Student: A tryptophan sits on a strand near the N terminus of this target, an AraC-like ligand binding domain protein from Gammaproteobacteria. How does a 65-residue minibinder meet that site?

The target is: MSNWVDISKDTNTGIETIRAHFTGHAYDPHWHSSYLIGVTESGIQQFHCRKKQINSHAGQVFMLEPEEIHDGHAPASDGFTYQMLYLHPEWLKQRLQGLFHNSPDHYELVIDAPLKSDEQLAIITSQAFRHLHYKEMNIVKDNSLDGACHCESSEPPIRKSPMAIICEPL

The starting binder is: MSKRLELVERRRVKVDGREVTVELWRLEDGKPAYVLNPPDLSSLWDAAEEPYTEEEIEEFFKEYQ

Backbone model:
Amino acid sequence: MSNWVDISKDTNTGIETIRAHFTGHAYDPHWHSSYLIGVTESGIQQFHCRKKQINSHAGQVFMLEPEEIHDGHAPASDGFTYQMLYLHPEWLKQRLQGLFHNSPDHYELVIDAPLKSDEQLAIITSQAFRHLHYKEMNIVKDNSLDGACHCESSEPPIRKSPMAIICEPL
Amino acid sequence: MSKRLELVERRRVKVDGREVTVELWRLEDGKPAYVLNPPDLSSLWDAAEEPYTEEEIEEFFKEYQ
């Protein structure tokens, strides 16, 4: 089975979503400027984060802070499929401040563990994903969706030449 | 809005004495696209919105052979 990605950007919120399938190697070590919140849909997703090796099984929720270095690998030949949301930190910060009266204090979401076995969280995360990615009509009650409402701008796609991309530091 | 890409090939190329991985992805409609330093979402969107032609990809690799 080939590796594939299915990417989307919600026009109302600007939130980006991905559903992907990988066998073997998935990602070299890298980082994102967004919070990552996702669910392993099938198989086992192996990644290294904070000097730990983590195996996310189907139904588990994985969460990463901005700028955390991580990779991705499929330890089993069947590969893995996952769903994920990219949440911009400033958007999330504004959402959290709106929920609490302690604005404008130093609110920052800290993720203490990158993997969580929580069936309700997985259901809510997947429902938020399907609503944003496929426009499914779901009743959503999770804080992830509340934290994902509205992104004003996307990163400009300036590097069109493969050479410009190759010459940039990774 | 939703774009599906499939990984076709990974290549290791040398640029200024460094080995880098370059991935060729293909859009659902069969157009070739190219993603360097895969995969982050921005590069996948760039590849999906402005896919390279086969001629452009060949010219790229001729320059770095």

Tutor: Its first strand pairs with the target strand carrying that residue, Trp4. Binder Lys3, Leu5 and Leu7 make backbone hydrogen bonds with target Ile7, Val5 and Asn3, respectively. Binder Trp25 lies against target Trp4, Val5 and Phe22, while Leu41, Leu44 and Trp45 on the binder's helix gather around target Ile7. Every structure here, and every gain, loss or tie, is a computational estimate rather than a measurement. Each round makes substitutions in the binder and is compared with the best design so far, the reference.

Student: The first round changes leucine 5 to phenylalanine, arginine 18 to glutamate and leucine 36 to phenylalanine. What happens?

Tutor: The variant outperforms the start in silico and becomes the reference. Phe5 keeps leucine's backbone pairing and its contacts with target Val5 and Ile7. A larger ring may cover those hydrophobic side chains better, but the credit could also belong to positions 18 and 36, though neither touches the target steadily.

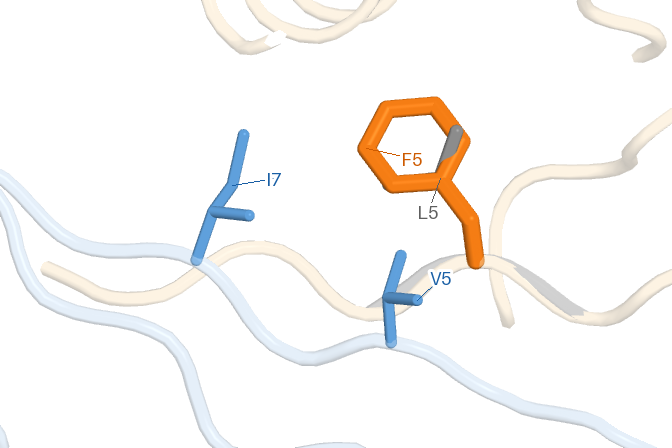
Leucine 5 to phenylalanine beside target Val5 and Ile7, with the old side chain gray, the new one orange and target residues blue. Only one of the repeated predictions is pictured each time, with dashes for its possible hydrogen bonds; the text follows the consensus of the predictions, so the two can differ.

Student: What about serine 2 to isoleucine, asparagine 37 to tyrosine and tryptophan 45 to tyrosine?

Tutor: The modelled interface deteriorates, so the reference stays. Position 2 trades its hydrogen bond to target Asp6 for packing against Asp6, His133 and Tyr134. Position 37 still meets target Asp28 but loses the hydrogen bond to its backbone. Tyr45 keeps target Ile7 and Ser8 and adds a bond to the Ser8 backbone. Elsewhere, binder Pro38 leaves target Tyr27, and binder Arg4 gains a salt bridge to Asp6 while nearing the target's positive Arg19. The lost hydrogen bonds may outweigh the gains.

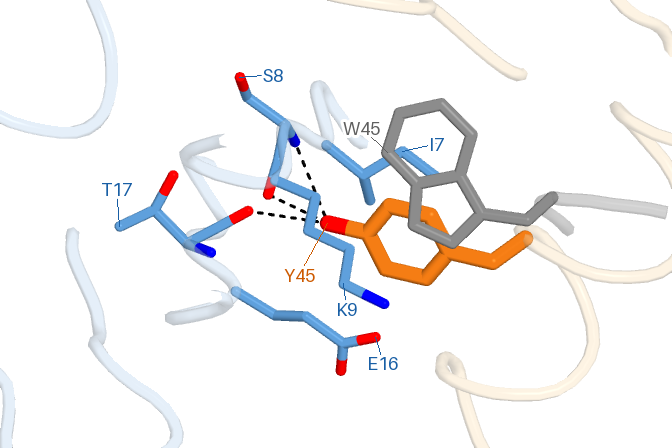
Tryptophan 45 to tyrosine, with target Ile7, Ser8, Lys9, Glu16 and Thr17.

Student: And lysine 3 to arginine, arginine 4 to phenylalanine and leucine 41 to histidine?

Tutor: That underperforms badly in silico, with no reliable placement of the binder. In the reference, Lys3 pairs with target Ile7, Arg4 rests against Trp4, and Leu41 nestles among Ile7, Glu16 and Tyr86. A polar histidine may suit that partly hydrophobic spot poorly, though its effect isn't isolated.

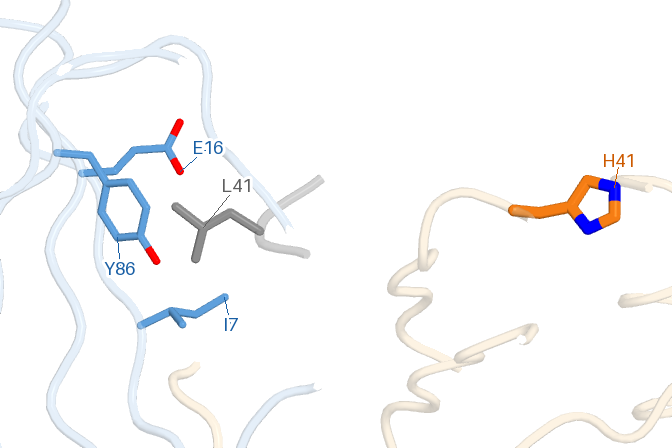
Leucine 41 to histidine, overlaid on the reference pose near target Ile7, Glu16 and Tyr86.

Student: How does aspartate 16 to glutamate fare?

Tutor: The modelled interface is essentially unchanged, and the reference stands. This binder loop position has no lasting target contact with either residue, and the charge stays the same.

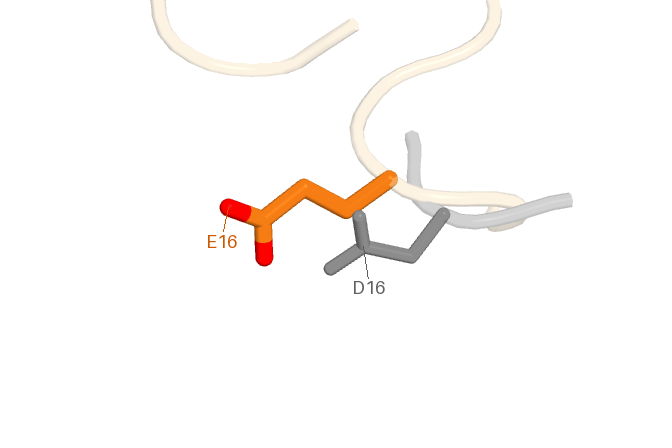
Aspartate 16 to glutamate, with the old binder overlaid on the new pose and no target residue near enough to draw.

Student: What does lysine 3 to glutamate do?

Tutor: It ties in silico and isn't kept. The bond to target Ile7 uses the backbone, which probably explains why reversing the charge is tolerated. The binder's tip rearranges: Met1 bonds to target Ser8 and Lys9, and Ser2 leaves Asp6 and His133 for Ser8.

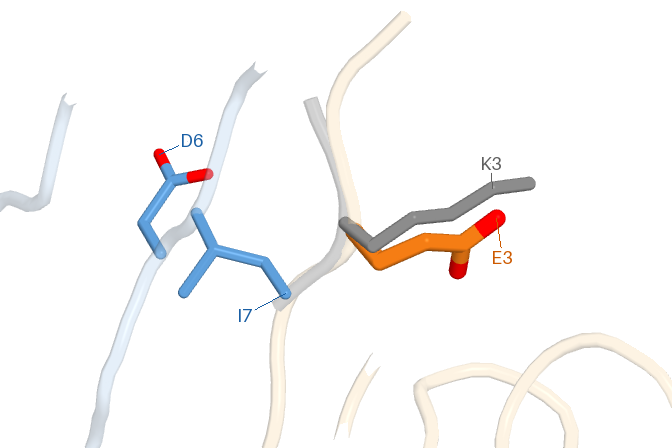
Lysine 3 to glutamate, beside target Asp6 and Ile7.

Student: And phenylalanine 5 to tyrosine?

Tutor: It underperforms the reference in silico and is dropped. The backbone pairing and the contacts with target Val5 and Ile7 persist, so they don't explain the loss. The hydroxyl may be awkward beside hydrophobic side chains in this particular setting.

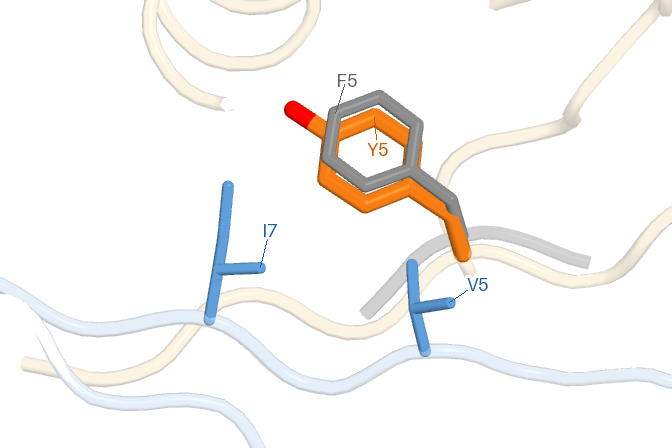
Phenylalanine 5 to tyrosine, next to target Val5 and Ile7.

Student: Next come arginine 4 to glutamine, phenylalanine 5 to leucine and asparagine 37 to threonine.

Tutor: The modelled interface deteriorates sharply, leaving the binder's position uncertain. The replaced residues met target Trp4, the Val5 and Ile7 pair, and the Asp28 backbone, respectively. Leu5 was compatible with pairing in the starting design, so it is unlikely to be the whole explanation.

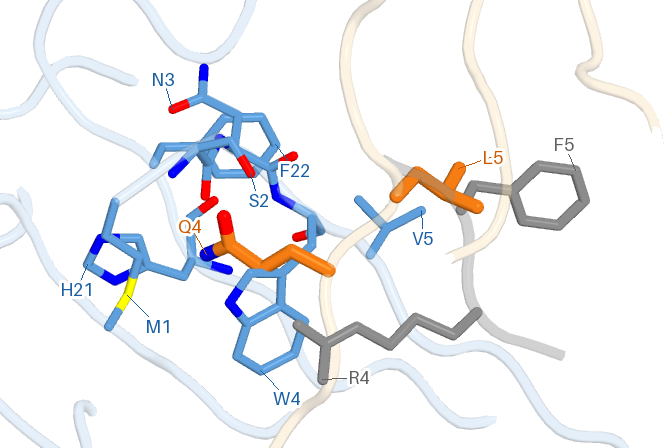
Phenylalanine 5 to leucine and arginine 4 to glutamine, overlaid on the reference pose near target Asn3, Trp4, Val5 and Phe22.

Student: What about arginine 4 to lysine alone?

Tutor: It performs on a par in silico, so Arg4 stays. Lysine still lies against target Trp4 and also touches Asp6. Both side chains are long and positive, which plausibly suits an aromatic ring with an acid nearby.

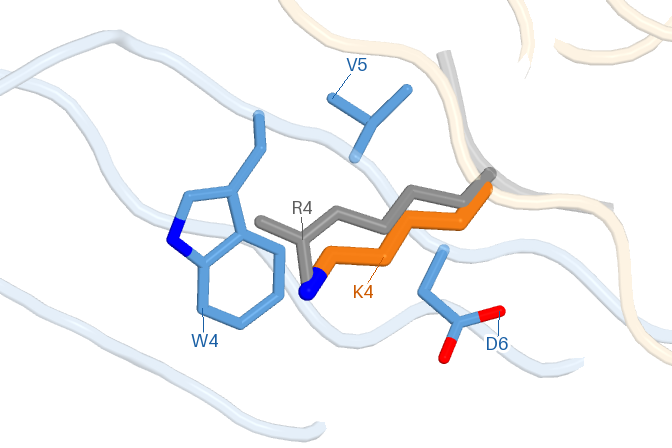
Arginine 4 to lysine, with target Trp4, Val5 and Asp6.

Student: Now tryptophan 25 to tyrosine, proline 38 to valine and leucine 44 to alanine?

Tutor: This underperforms by a wide margin in silico, and no trustworthy complex emerges. In the reference, Trp25 spans target Asn3, Trp4, Val5 and Phe22, Pro38 meets Tyr27 and His30, and Leu44 touches Ile7. Disturbing these separate patches together may remove too much packing.

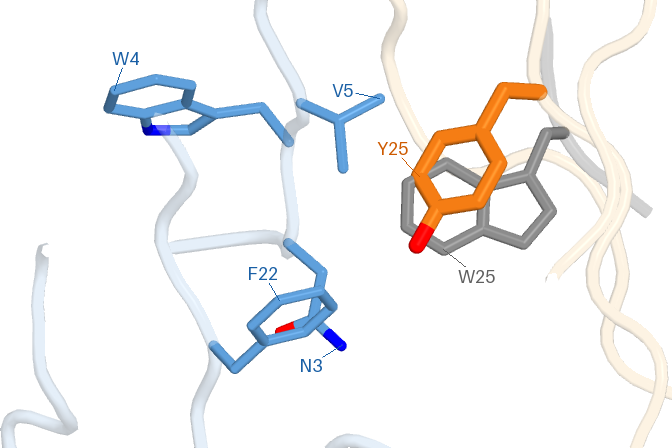
Tryptophan 25 to tyrosine, by target Asn3, Trp4, Val5 and Phe22.

Student: Does methionine 1 to isoleucine matter?

Tutor: The modelled interface holds level, and the reference is retained. Methionine only grazes target Ile7 and Ser8, whereas isoleucine bonds to Ser8 through its backbone. Binder Ser2 again swaps Asp6 and His133 for Ser8, suggesting that the tip has comparable alternative arrangements.

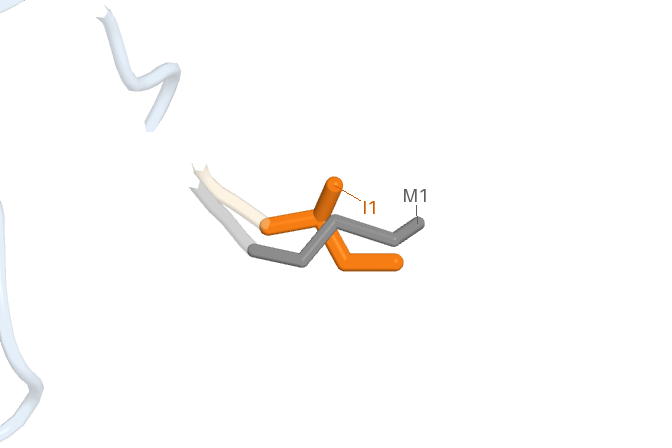
Methionine 1 to isoleucine, with no target residue within drawing range.

Student: How about arginine 4 to glycine, phenylalanine 5 to lysine and leucine 7 to valine?

Tutor: The modelled interface deteriorates severely, with no dependable binding arrangement. All belong to the strand that pairs with target Asn3 through Ile7. Glycine offers Trp4 no side chain and tends to loosen strands, while lysine would bring charge to Val5 and Ile7. Either could contribute, as could the shorter valine.

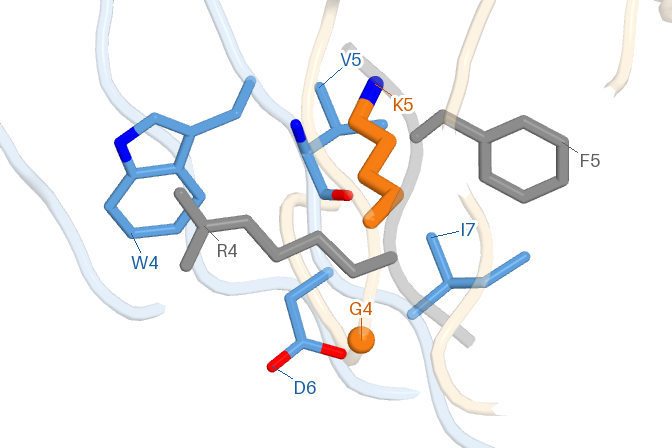
Phenylalanine 5 to lysine and arginine 4 to glycine, overlaid on the reference pose beside target Trp4, Val5, Asp6 and Ile7.

Student: And leucine 44 to proline?

Tutor: On its own, it underperforms heavily in silico. Position 44 loses target Ile7, and binder Leu41 loses target Glu16. Proline cannot donate a backbone hydrogen bond, so it probably distorts the helix as well as removing leucine's packing.

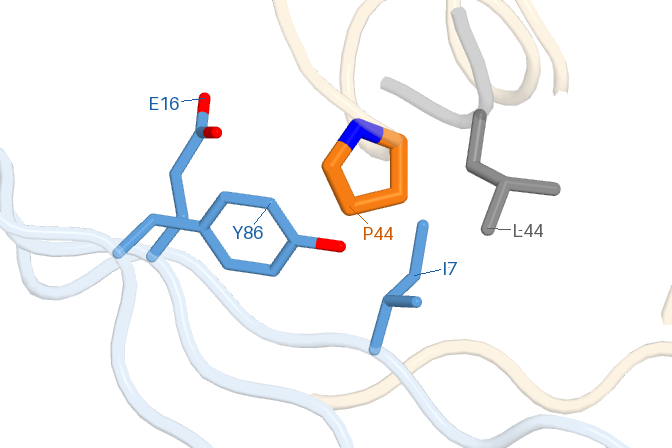
Leucine 44 to proline, with the old binder overlaid on the new pose near target Ile7, Glu16 and Tyr86.

Student: What follows from phenylalanine 5 to glycine, tryptophan 25 to valine and tryptophan 45 to glutamate?

Tutor: The modelled interface deteriorates greatly, and the binder sits differently. None of these positions keeps a stable contact. Removing the rings that covered target Trp4, Val5, Ile7 and Phe22 likely leaves too little hydrophobic surface to hold the original arrangement.

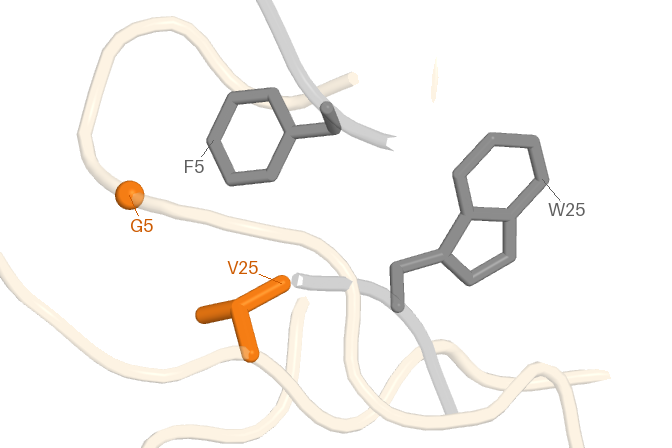
Tryptophan 25 to valine and phenylalanine 5 to glycine, with the old binder overlaid on the new pose and no target residue close enough to show.

Student: What about tyrosine 34 to leucine?

Tutor: It outperforms the reference in silico and takes its place. Neither residue on this third binder strand steadily touches the target, and binder Trp25 even loses target Asn3. The contacts don't explain the gain, though better packing within the binder is possible.

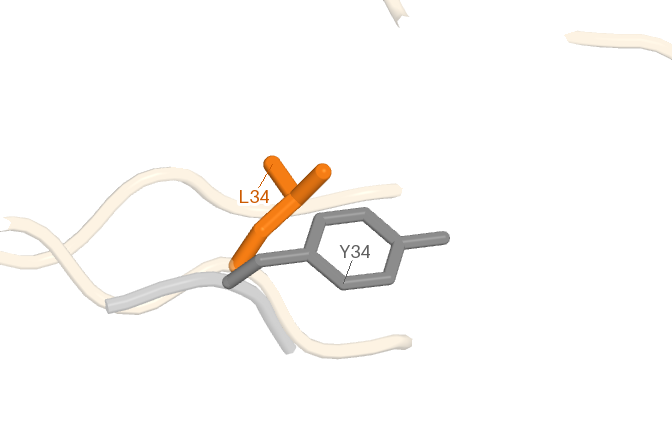
Tyrosine 34 to leucine, with no target residue near enough to appear.

Student: Then phenylalanine 5 to tyrosine, arginine 12 to lysine and tryptophan 25 to phenylalanine?

Tutor: The result is a draw in silico, so nothing carries forward. Tyr5 preserves the contacts at its position, Lys12 loses arginine's salt bridge to target Asp28, and Phe25 only brushes Val5. Binder Lys3 gains a backbone bond to target Asp6. Since Tyr5 was unfavorable earlier, its cost apparently depends on its surroundings or is offset here.

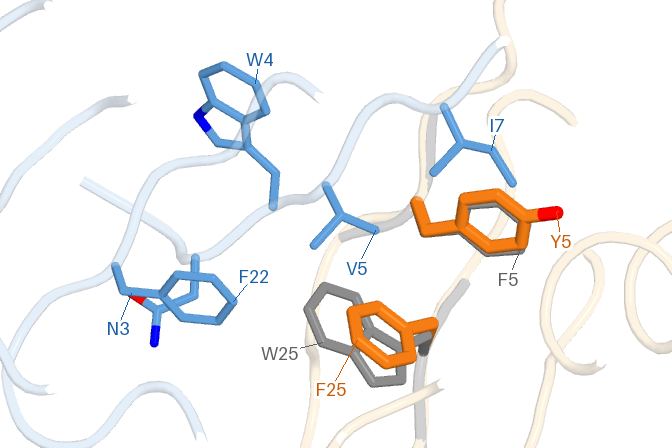
Phenylalanine 5 to tyrosine and tryptophan 25 to phenylalanine, with target Asn3, Trp4, Val5, Ile7 and Phe22.

Student: And phenylalanine 5 to tryptophan, leucine 7 to lysine and arginine 12 to glutamate?

Tutor: The modelled interface deteriorates drastically, and no placement is convincing. Tryptophan may crowd target Val5 and Ile7, lysine replaces the leucine against Asn3, and glutamate could repel Asp28 where arginine attracted it. Their shares can't be separated.

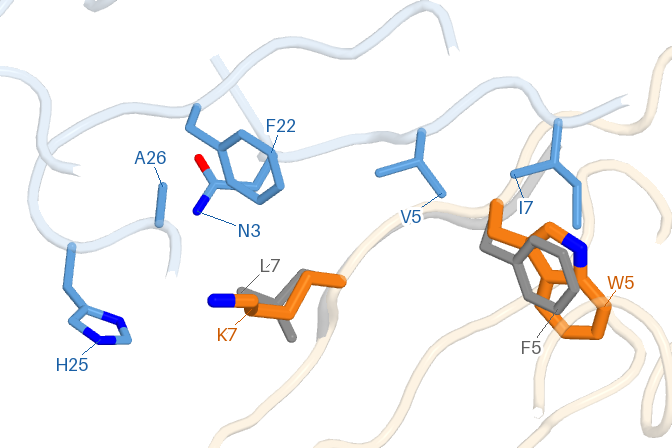
Phenylalanine 5 to tryptophan and leucine 7 to lysine, near target Asn3, Val5, Ile7, Phe22 and His25.

Student: What of leucine 7 to arginine, tryptophan 25 to valine and leucine 44 to alanine?

Tutor: They underperform markedly in silico, without a credible docked structure. Valine and alanine would offer less cover for target Trp4, Val5, Phe22 and Ile7, while arginine adds charge beside Asn3. Lost hydrophobic packing is again a plausible cause.

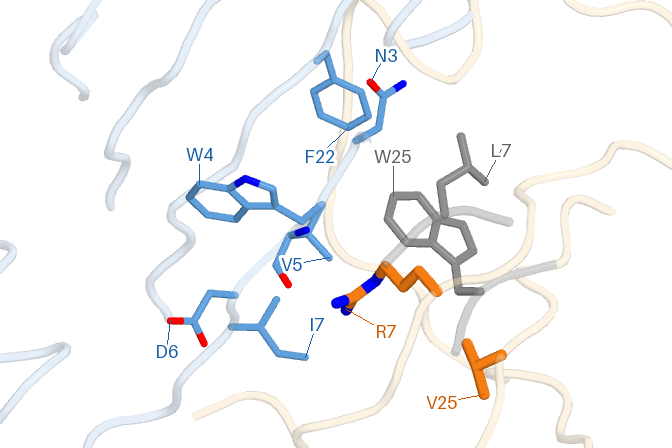
Tryptophan 25 to valine and leucine 7 to arginine, overlaid on the reference pose by target Asn3, Trp4, Val5 and Phe22.

Student: How do lysine 14 to threonine, asparagine 37 to glutamate and glutamate 50 to asparagine fare?

Tutor: The modelled interface improves, making this the reference. Glu37 gives up asparagine's bond to the target Ala26 backbone, keeps the one to the Asp28 backbone and adds one to His25. It also presses against Asp28 despite their like charges. Binder Arg12 loses its Asp28 salt bridge, and Pro39 leaves target Tyr27. The His25 bond may help, but positions 14 and 50 could contribute without steady target contact.

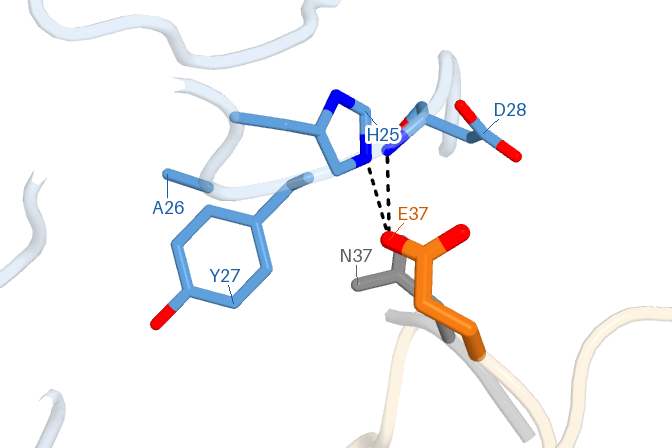
Asparagine 37 to glutamate, beside target His25, Ala26, Tyr27 and Asp28.

Student: Which design is best overall?

Tutor: That one, which far outperforms the start in silico and has a confidently predicted interface. It carries Phe5, Thr14, Glu18, Leu34, Phe36, Glu37 and Asn50.

Its sequence is: MSKRFELVERRRVTVDGEEVTVELWRLEDGKPALVFEPPDLSSLWDAAENPYTEEEIEEFFKEYQ

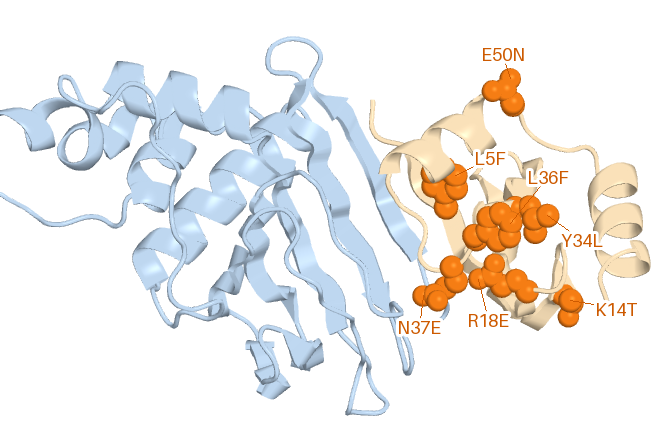
The final complex, with the target pale blue, the binder pale orange and side chains that differ from the start as orange spheres.

Student: So what does this target want from a binder?

Tutor: The predictions favor a strand pairing with target Asn3, Val5 and Ile7 through binder positions 7, 5 and 3, with leucine at 7, phenylalanine at 5 and arginine or lysine at 4 against target Trp4. They favor an aromatic residue at binder position 25, with tryptophan covering target Trp4, Val5 and Phe22, and an intact helix placing Leu41, Leu44 and Trp45 around target Ile7. Along the target's His25 to His30 loop, the best model uses hydrogen bonds from binder Arg10 and Glu37 and packing from Pro38. Binder positions 1, 3 and 16 look tolerant. The predictions argue against proline at 44 and against shrinking or charging several hydrophobic contact residues at once.